A proline, set in a tight loop between two strands, marks one edge of the site considered here, beside a sheet that mixes hydrophobic and charged side chains. The target is an ATPase F1/V1/A1 complex alpha/beta subunit N-terminal domain-containing protein from an Armatimonadota bacterium, possibly a single domain of it, and the binder is a 122-residue nanobody. Nothing is measured experimentally: all structures are computed, and each effect is judged from the predicted interface.

Target sequence: MVVGKIWRISGPLVIAENMKGAQVYEVVEVGDEALIGEIIGLEGDRAIIQVYEDTGGLTVGEKVVGTGKPLLPY

Starting nanobody: QVQLQESGGGLVQAGGSLRLSCAASGTIYRIKLMGWYRQAPGKEREFVATILSSGYARYADSVKGRFTISRDNAKNTVYLQMNSLKPEDTAVYYCAVMDVLGPSIFDFDFYWGQGTQVTVSS

The predicted pose of the binder on its target:
């Protein structure tokens, strides 16, 4: 199970680090509230994630938990 | 800088259709994501649909089967075809664009449009 942390928040987009082993289009749980997001890009051990719920309560350093499965087929 | 111009909003009866458009202009590098969010009075802005440059599209559950997102990469324009509209779809619809500025996907700017009102009467 991939467990990373929020490095940057920009609107509905979150960059997470320590995401080695994650896959593009993998569903992730973002933050302590486990908001639903989807990985839309990977570079090195970082992922860019589109979060589908309001990100106003998120802070840098909160966990990101990979689910290992996609929401939609690639 | 990227400028976004939304169009196609308006008043429509329940069961009707509208097509939203959003054209991106200005200094554009590589638009990865285009999409639509909406905000009803007294509510938080919510995800509606997004489409990546590859054509990969994602929809909110509340609009699946009724809304179709598409994009014209040559025109840097995203469309939202909204069918079978319900009063619950009444909101300001915002265009969203992610423009990647360099070789790294993490080097990006994110832009919101000014919004276009969609009102669905019963």
């Amino acid at each position: 199970m991939v467990v990373g942390k929020i490095w940057r928040i920009s609107g509905p987009l979150v960059i997470a680090e320590n995401m080695k082993g994650a896959q593009v289009y993998e569903v992730v749980e973002v933050g302590d509230e486990a908001l639903i997001g989807e990985i839309i890009g990977l570079e090195g051990d970082r992922a860019i994630i589109q979060v589908y719920e309001d990100t106003g309560g998120l802070t840098v350093g909160e966990k990101v938990v990979g689910t290992g499965k996609p929401l939609l087929p690639y | 800088q990227v400028q976004l111009q939304e169009s196609g909003g308006g008043l429509v009866q329940a069961g009707g259709s509208l097509r939203l458009s959003c054209a991106a202009s200005g200094t554009i590098y590589r638009i990865k994501l285009m999409g639509w969010y909406r905000q009803a009075p007294g509510k938080e802005r919510e995800f509606v649909a997004t489409i990546l440059s590859s054509g990969y599209a994602r929809y909110a559950d509340s609009v699946k089967g009724r809304f179709t997102i598409s994009r014209d990469n040559a025109k840097n324009t995203v469309y939202l075809q909204m069918n079978s509209l319900k009063p619950e779809d009444t909101a300001v619809y915002y265009c969203a664009v992610m423009d990647v500025l360099g070789p790294s996907i993490f080097d990006f700017d994110f832009y919101w449009g000014q919004g276009t009102q969609v009102t669905v009467s019963s």

Residues are numbered sequentially along each chain, not by an antibody scheme. At the outset, the binder's CDR3 covers target Leu13, Ile15 and Ile48 and reaches Arg8 and Glu43. CDR2 meets target Tyr25, Glu38, Ile40 and Gln50, while framework residues lie against target Pro12 and Tyr52. Each round mutates the incumbent, the best design so far, and is compared with it.

## Round 1: I105N+F108D

I105N+F108D is predicted to be severely damaging. In the incumbent's CDR3, Ile105 lies against target Glu43 and Ile48, and Phe108 spans target Arg8, Ser10, Leu13, Ile15 and Ile48. The variant has no reliable binding mode. Placing polar groups over this largely hydrophobic patch is a likely cause, although the two mutations cannot be separated.

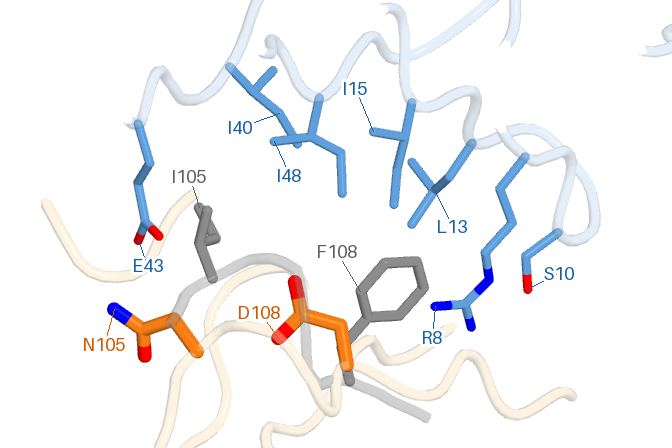
I105N+F108D overlaid on the earlier design's pose, with old side chains in gray, new ones in orange, and target residues including Leu13, Ile15, Glu43 and Ile48 in blue. The close-ups each come from a single predicted structure, whose polar contacts are dashed; the text counts only contacts that most of the models share.

## Round 2: M98Y

M98Y is predicted to be tolerated, with no clear gain. Like the CDR3 methionine, tyrosine contacts target Leu13 and Ile48, and it also reaches Ile40. Binder Ile105 additionally meets target Gly41 and Leu42. There appears to be room for a ring, but Met98 stays.

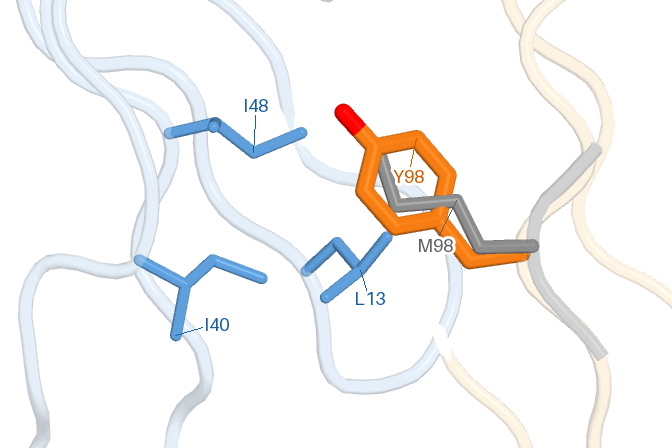
M98Y with target Leu13, Ile40 and Ile48.

## Round 3: F106W

F106W is computed to be unfavorable. Binder Phe106 in CDR3 sits among target Ile15, Glu43, Arg46, Ala47 and Ile48, with a backbone hydrogen bond to Arg8. Tryptophan keeps that packing, reaches Leu42 and hydrogen-bonds to Glu43, but the Arg8 bond disappears, as does binder Ile105's packing against Glu43. The larger ring may crowd its surroundings.

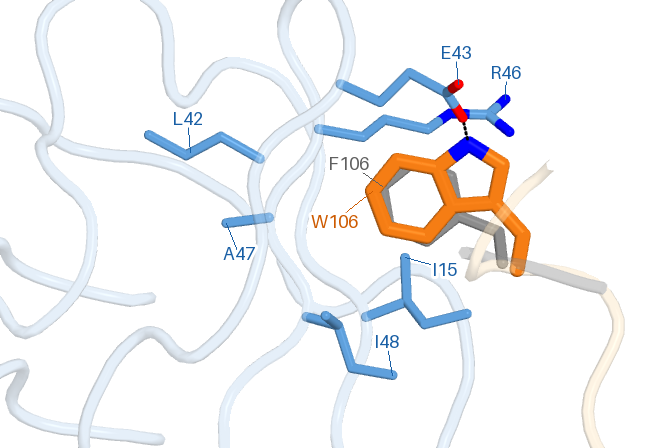
F106W with target Ile15, Leu42, Glu43, Arg46, Ala47 and Ile48.

## Round 4: Y56L+R58G

In CDR2, Y56L+R58G is predicted to be strongly damaging. Binder Tyr56 rests on target Tyr25 and Leu72 and hydrogen-bonds to Glu38, while binder Arg58 forms a salt bridge with Glu38 and lies against target Tyr52 and Leu71. Neither replacement side chain can pair with a carboxylate, which may be why no dependable complex emerges.

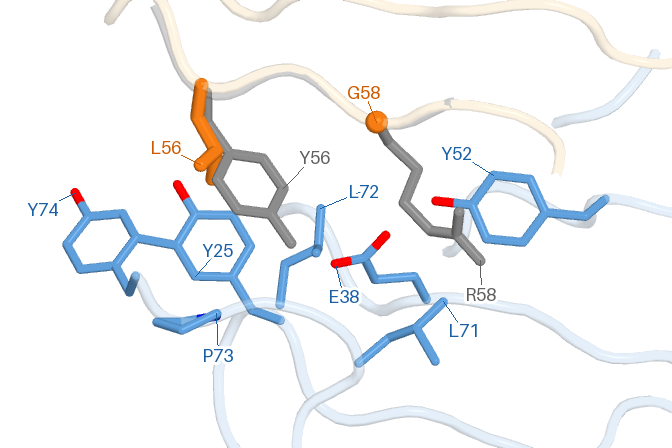
Y56L+R58G overlaid on the earlier design's pose, with target Tyr25, Glu38, Tyr52 and Leu71.

## Round 5: V100I

V100I is predicted to be advantageous and enters the incumbent. Neither side chain at this CDR3 position touches the target consistently, but binder Ile105 gains contacts with target Gly41 and Leu42. An indirect effect on loop shape is possible. The same contacts appeared without benefit in round 2, however, so they do not fully explain the gain.

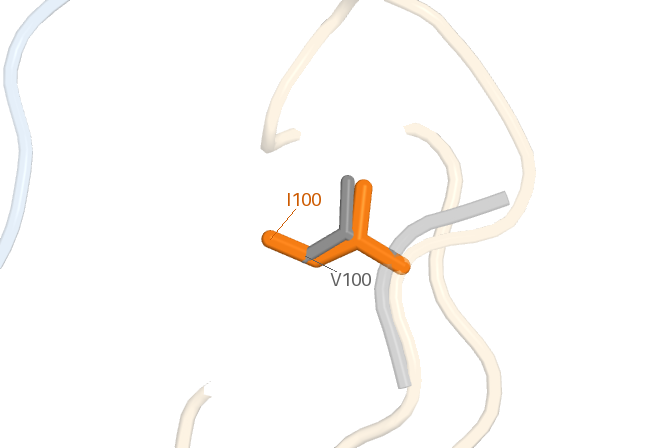
V100I, with no target residue near enough to be drawn.

## Round 6: Y56R

Y56R is computed to be favorable and is carried forward. Arginine preserves this CDR2 position's contact with target Tyr25 and replaces the hydrogen bond to Glu38 with a salt bridge. In CDR1, binder Lys32 now touches target Ile40 and hydrogen-bonds to its backbone. Either the charge pairing or this new contact could contribute.

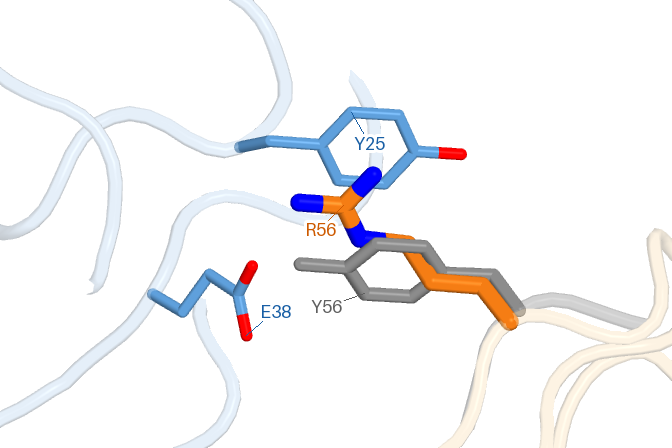
Y56R with target Tyr25 and Glu38.

## Round 7: S104H

S104H is predicted to be highly damaging. Histidine retains the CDR3 serine's hydrogen bond to target Glu43 and adds packing against it, but neighboring binder Ile105 loses its backbone hydrogen bond to that glutamate. The small serine probably lets both residues engage Glu43 at once.

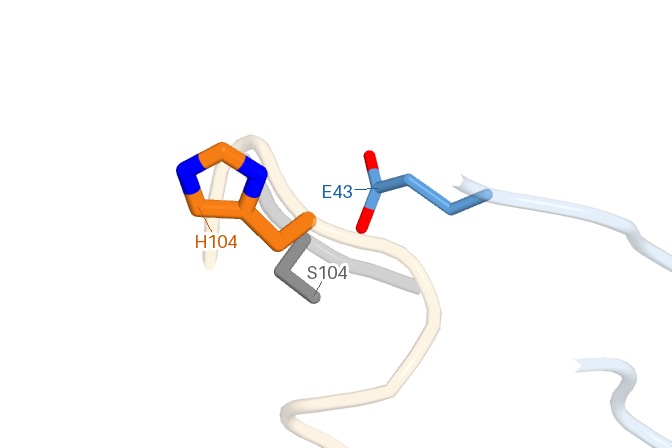
S104H with target Glu43.

## Round 8: F110S

Near the end of CDR3, F110S is computed to be very unfavorable. Binder Phe110 covers target Pro12 and Leu13, and with serine the nanobody no longer docks convincingly. A short, polar side chain presumably leaves this nonpolar surface uncovered.

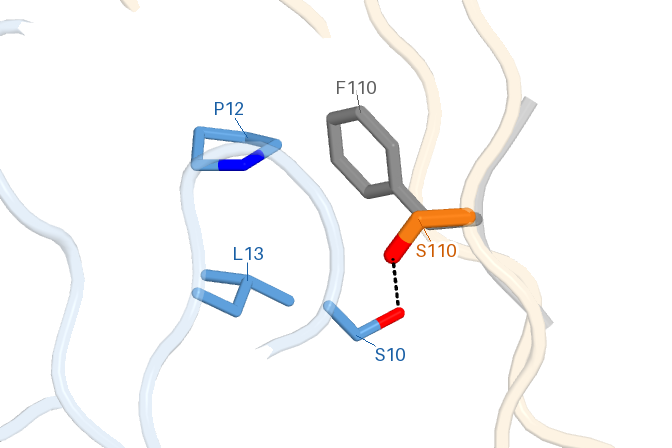
F110S with target Ser10, Pro12 and Leu13.

## Round 9: I105Y

I105Y is predicted to be severely damaging. Binder Ile105 fits against target Gly41, Leu42, Glu43 and Ile48. Tyrosine keeps only Gly41 and Ile48 and forfeits the backbone hydrogen bond to Glu43, although binder Phe110 newly touches target Gly11. As in round 7, added bulk seems to disturb the loop's hold on Glu43.

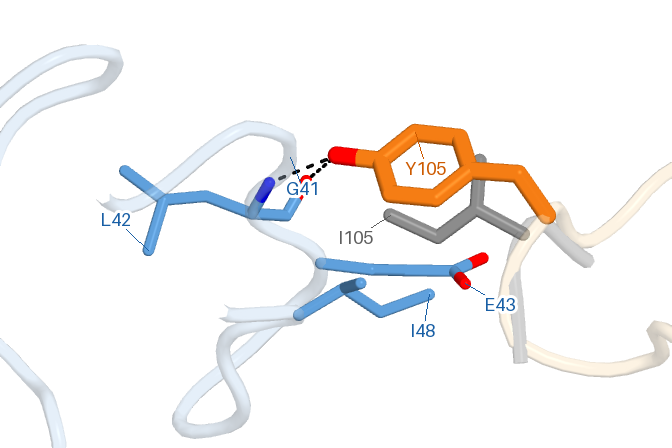
I105Y with target Gly41, Leu42, Glu43 and Ile48.

## Round 10: L52Q

The CDR2 mutation L52Q is computed to be unfavorable. Binder Leu52 lies against target Tyr25 and Ile40, whereas glutamine only grazes them, and binder Lys32 loses its hydrogen bond to the Ile40 backbone. A polar amide is probably a poorer match for these hydrophobic neighbors.

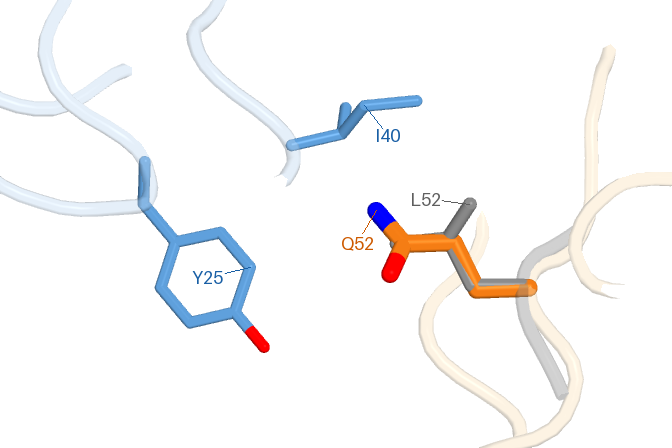
L52Q with target Tyr25 and Ile40.

## Round 11: F106Y

F106Y is computed to be strongly unfavorable. Tyrosine keeps the backbone hydrogen bond to target Arg8 and gains a bond to the Glu43 backbone, but loses contact with Ala47 and Ile48. Binder Arg58 reaches target Tyr74, while binder Lys32 loses its bond to target Ile40. Accommodating the hydroxyl may pull the ring off its hydrophobic seat.

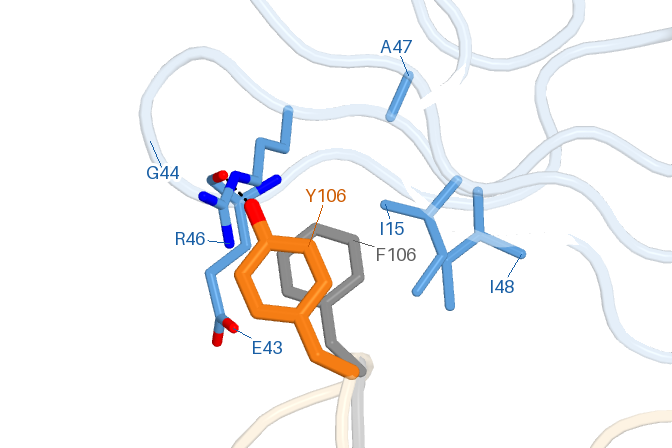
F106Y with target Ile15, Glu43, Arg46, Ala47 and Ile48.

## Round 12: L52E+F106N

L52E+F106N is predicted to be damaging. Binder Glu52 touches and hydrogen-bonds to target Tyr25 but gives up Ile40. Binder Asn106 retains only target Ile15 and the backbone bond to Arg8, while binder Phe110 picks up target Gly11. Both mutated positions shed nonpolar contact, so either may be responsible.

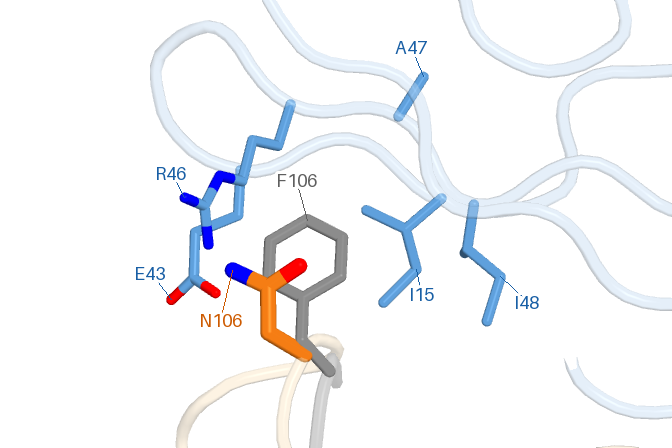
F106N with target Ile15, Glu43, Arg46, Ala47 and Ile48.

## Round 13: R58E+F108E

R58E+F108E is computed to be highly unfavorable. At binder position 58, the salt bridge to target Glu38 becomes a close approach of like charges, and contact with target Tyr52 is lost. Binder Glu108 gains a salt bridge to target Arg8 and a hydrogen bond to Ser10, but abandons Leu13, Ile15 and Ile48. The new bonds apparently cannot offset the combined repulsion and lost packing.

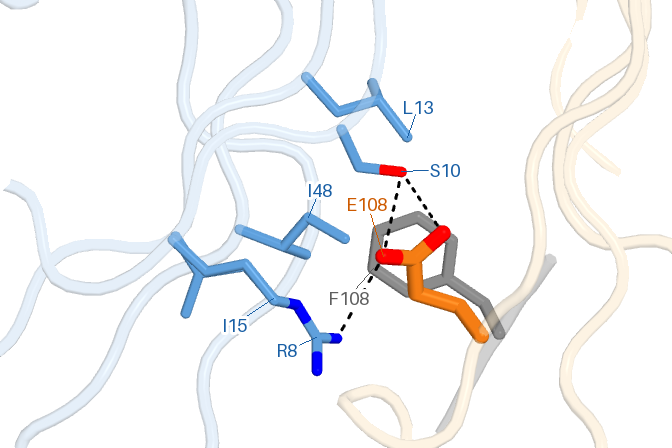
F108E with target Arg8, Ser10, Leu13, Ile15 and Ile48.

## Round 14: K32D+F106M

K32D+F106M is predicted to be advantageous, and both mutations join the incumbent. Binder Asp32 makes no lasting target contact, relinquishing the lysine's hold on Ile40. Binder Met106 preserves the phenylalanine's packing against target Ile15, Glu43, Arg46, Ala47 and Ile48 without the backbone bond to Arg8, and binder Phe110 gains target Gly11. A flexible nonpolar chain may suit this recess, but neither mutation can be credited alone.

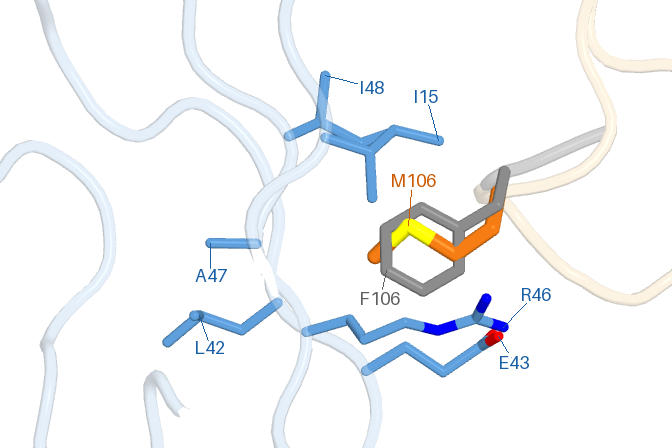
F106M with target Ile15, Glu43, Arg46, Ala47 and Ile48.

## Round 15: T50D

T50D, in CDR2, is predicted to be severely damaging. Aspartate keeps the threonine's hydrogen bond to target Gln50 but not its packing. Binder Tyr37 and Arg58 gain hydrogen bonds to Gln50, yet binder Leu33, Arg58 and Phe110 lose contact with target Gln50, Leu71 and Gly11, respectively. Burying a charge here may cost more than the added bonds return.

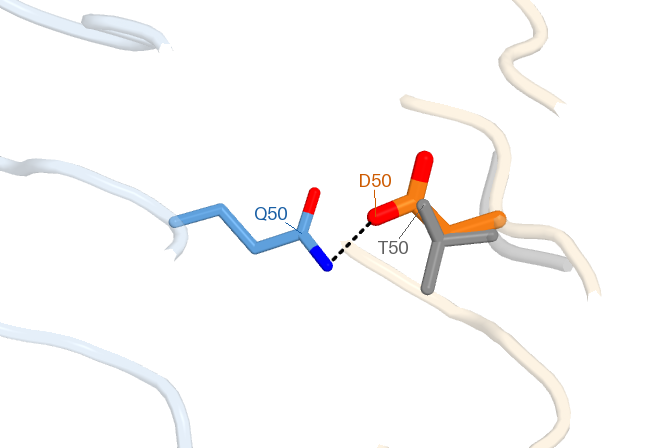
T50D with target Gln50.

## Round 16: F110L

F110L is predicted to be tolerated, leaving the incumbent unchanged. Leucine still covers target Pro12 and Leu13 and gives up only Gly11. Set beside the serine of round 8, this suggests that the position needs hydrophobic bulk but not necessarily a ring.

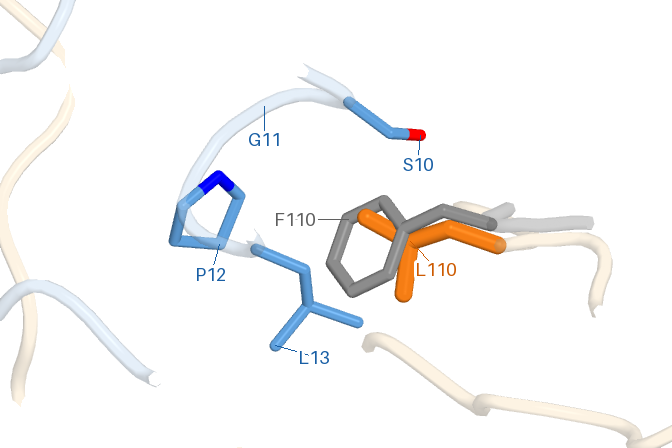
F110L with target Gly11, Pro12 and Leu13.

## Round 17: M98W+I105Y

M98W+I105Y is computed to be very unfavorable. Binder Trp98 adds target Ile40 to its contacts with Leu13 and Ile48, while binder Tyr105 again loses target Leu42 and Glu43. Binder Met106 gains a backbone bond to target Arg8 but leaves Glu43, Ala47 and Ile48. I105Y alone was similarly costly in round 9, so the tryptophan's own effect remains unknown.

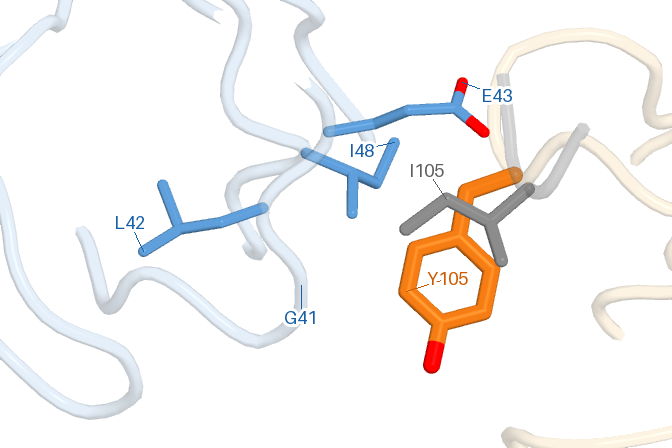
I105Y with target Gly41, Leu42, Glu43 and Ile48.

## Round 18: L52F+M106P

L52F+M106P is predicted to be strongly damaging. Binder Leu52 contacts target Ile40 and binder Met106 fills the recess by target Ile15 and Ile48, but the variant yields no trustworthy arrangement. Proline may distort CDR3 and lacks methionine's reach, though crowding by phenylalanine cannot be excluded.

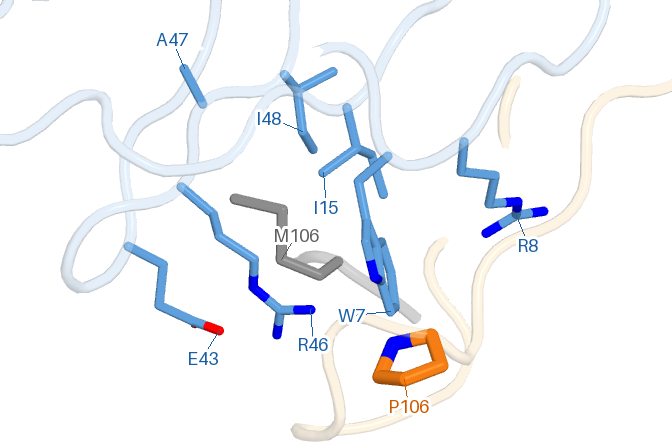
M106P overlaid on the earlier design's pose, with target Arg8, Ile15, Glu43 and Ile48.

## Round 19: R56Y

The reversion R56Y is computed to be neutral, and Arg56 is retained. Tyrosine keeps the contact with target Tyr25 and trades the Glu38 salt bridge for packing and a hydrogen bond. Arginine's earlier advantage therefore seems to depend on context, perhaps on binder Lys32, which has since been replaced.

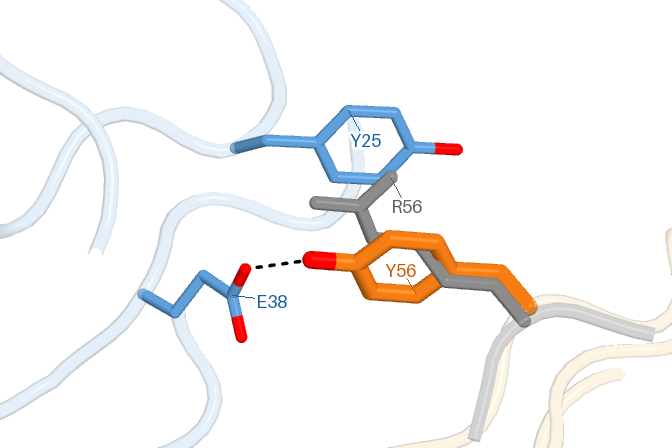
R56Y with target Tyr25 and Glu38.

## What the predictions favor

The best design overall carries K32D+Y56R+V100I+F106M. Its interface is modelled with confidence and is predicted to be much better than the starting one.

Final nanobody: QVQLQESGGGLVQAGGSLRLSCAASGTIYRIDLMGWYRQAPGKEREFVATILSSGRARYADSVKGRFTISRDNAKNTVYLQMNSLKPEDTAVYYCAVMDILGPSIMDFDFYWGQGTQVTVSS

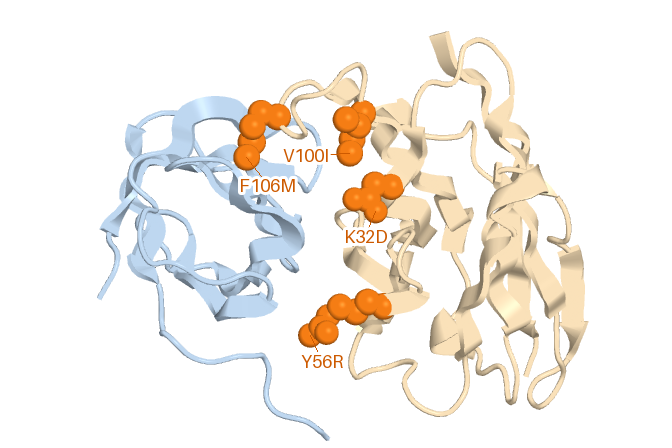
The whole final complex, with the target in pale blue, the binder in pale orange and side chains that differ from the start as orange spheres.

The predictions favor nonpolar CDR3 side chains over target Pro12, Leu13, Ile15 and Ile48. These are methionine or tyrosine at binder position 98, isoleucine at 105, phenylalanine at 108, and phenylalanine or leucine at 110. Position 106 suits phenylalanine or, as tested alongside Asp32, methionine. A small serine at 104 appears to let the loop engage target Glu43, and isoleucine at 100 helps without steady contact.

In CDR2, the predictions favor Thr50 against target Gln50 and Leu52 against target Ile40. Target Glu38 is best served by binder Arg58 together with arginine or tyrosine at 56, although position 58, like 108, was only changed in pairs.

The changes to avoid are bulky rings at binder positions 104 and 105, tryptophan or tyrosine at 106, acidic residues facing target Glu38 or Gln50, and polar side chains over the hydrophobic patch. On this surface, a new hydrogen bond or salt bridge is not predicted to make up for lost packing.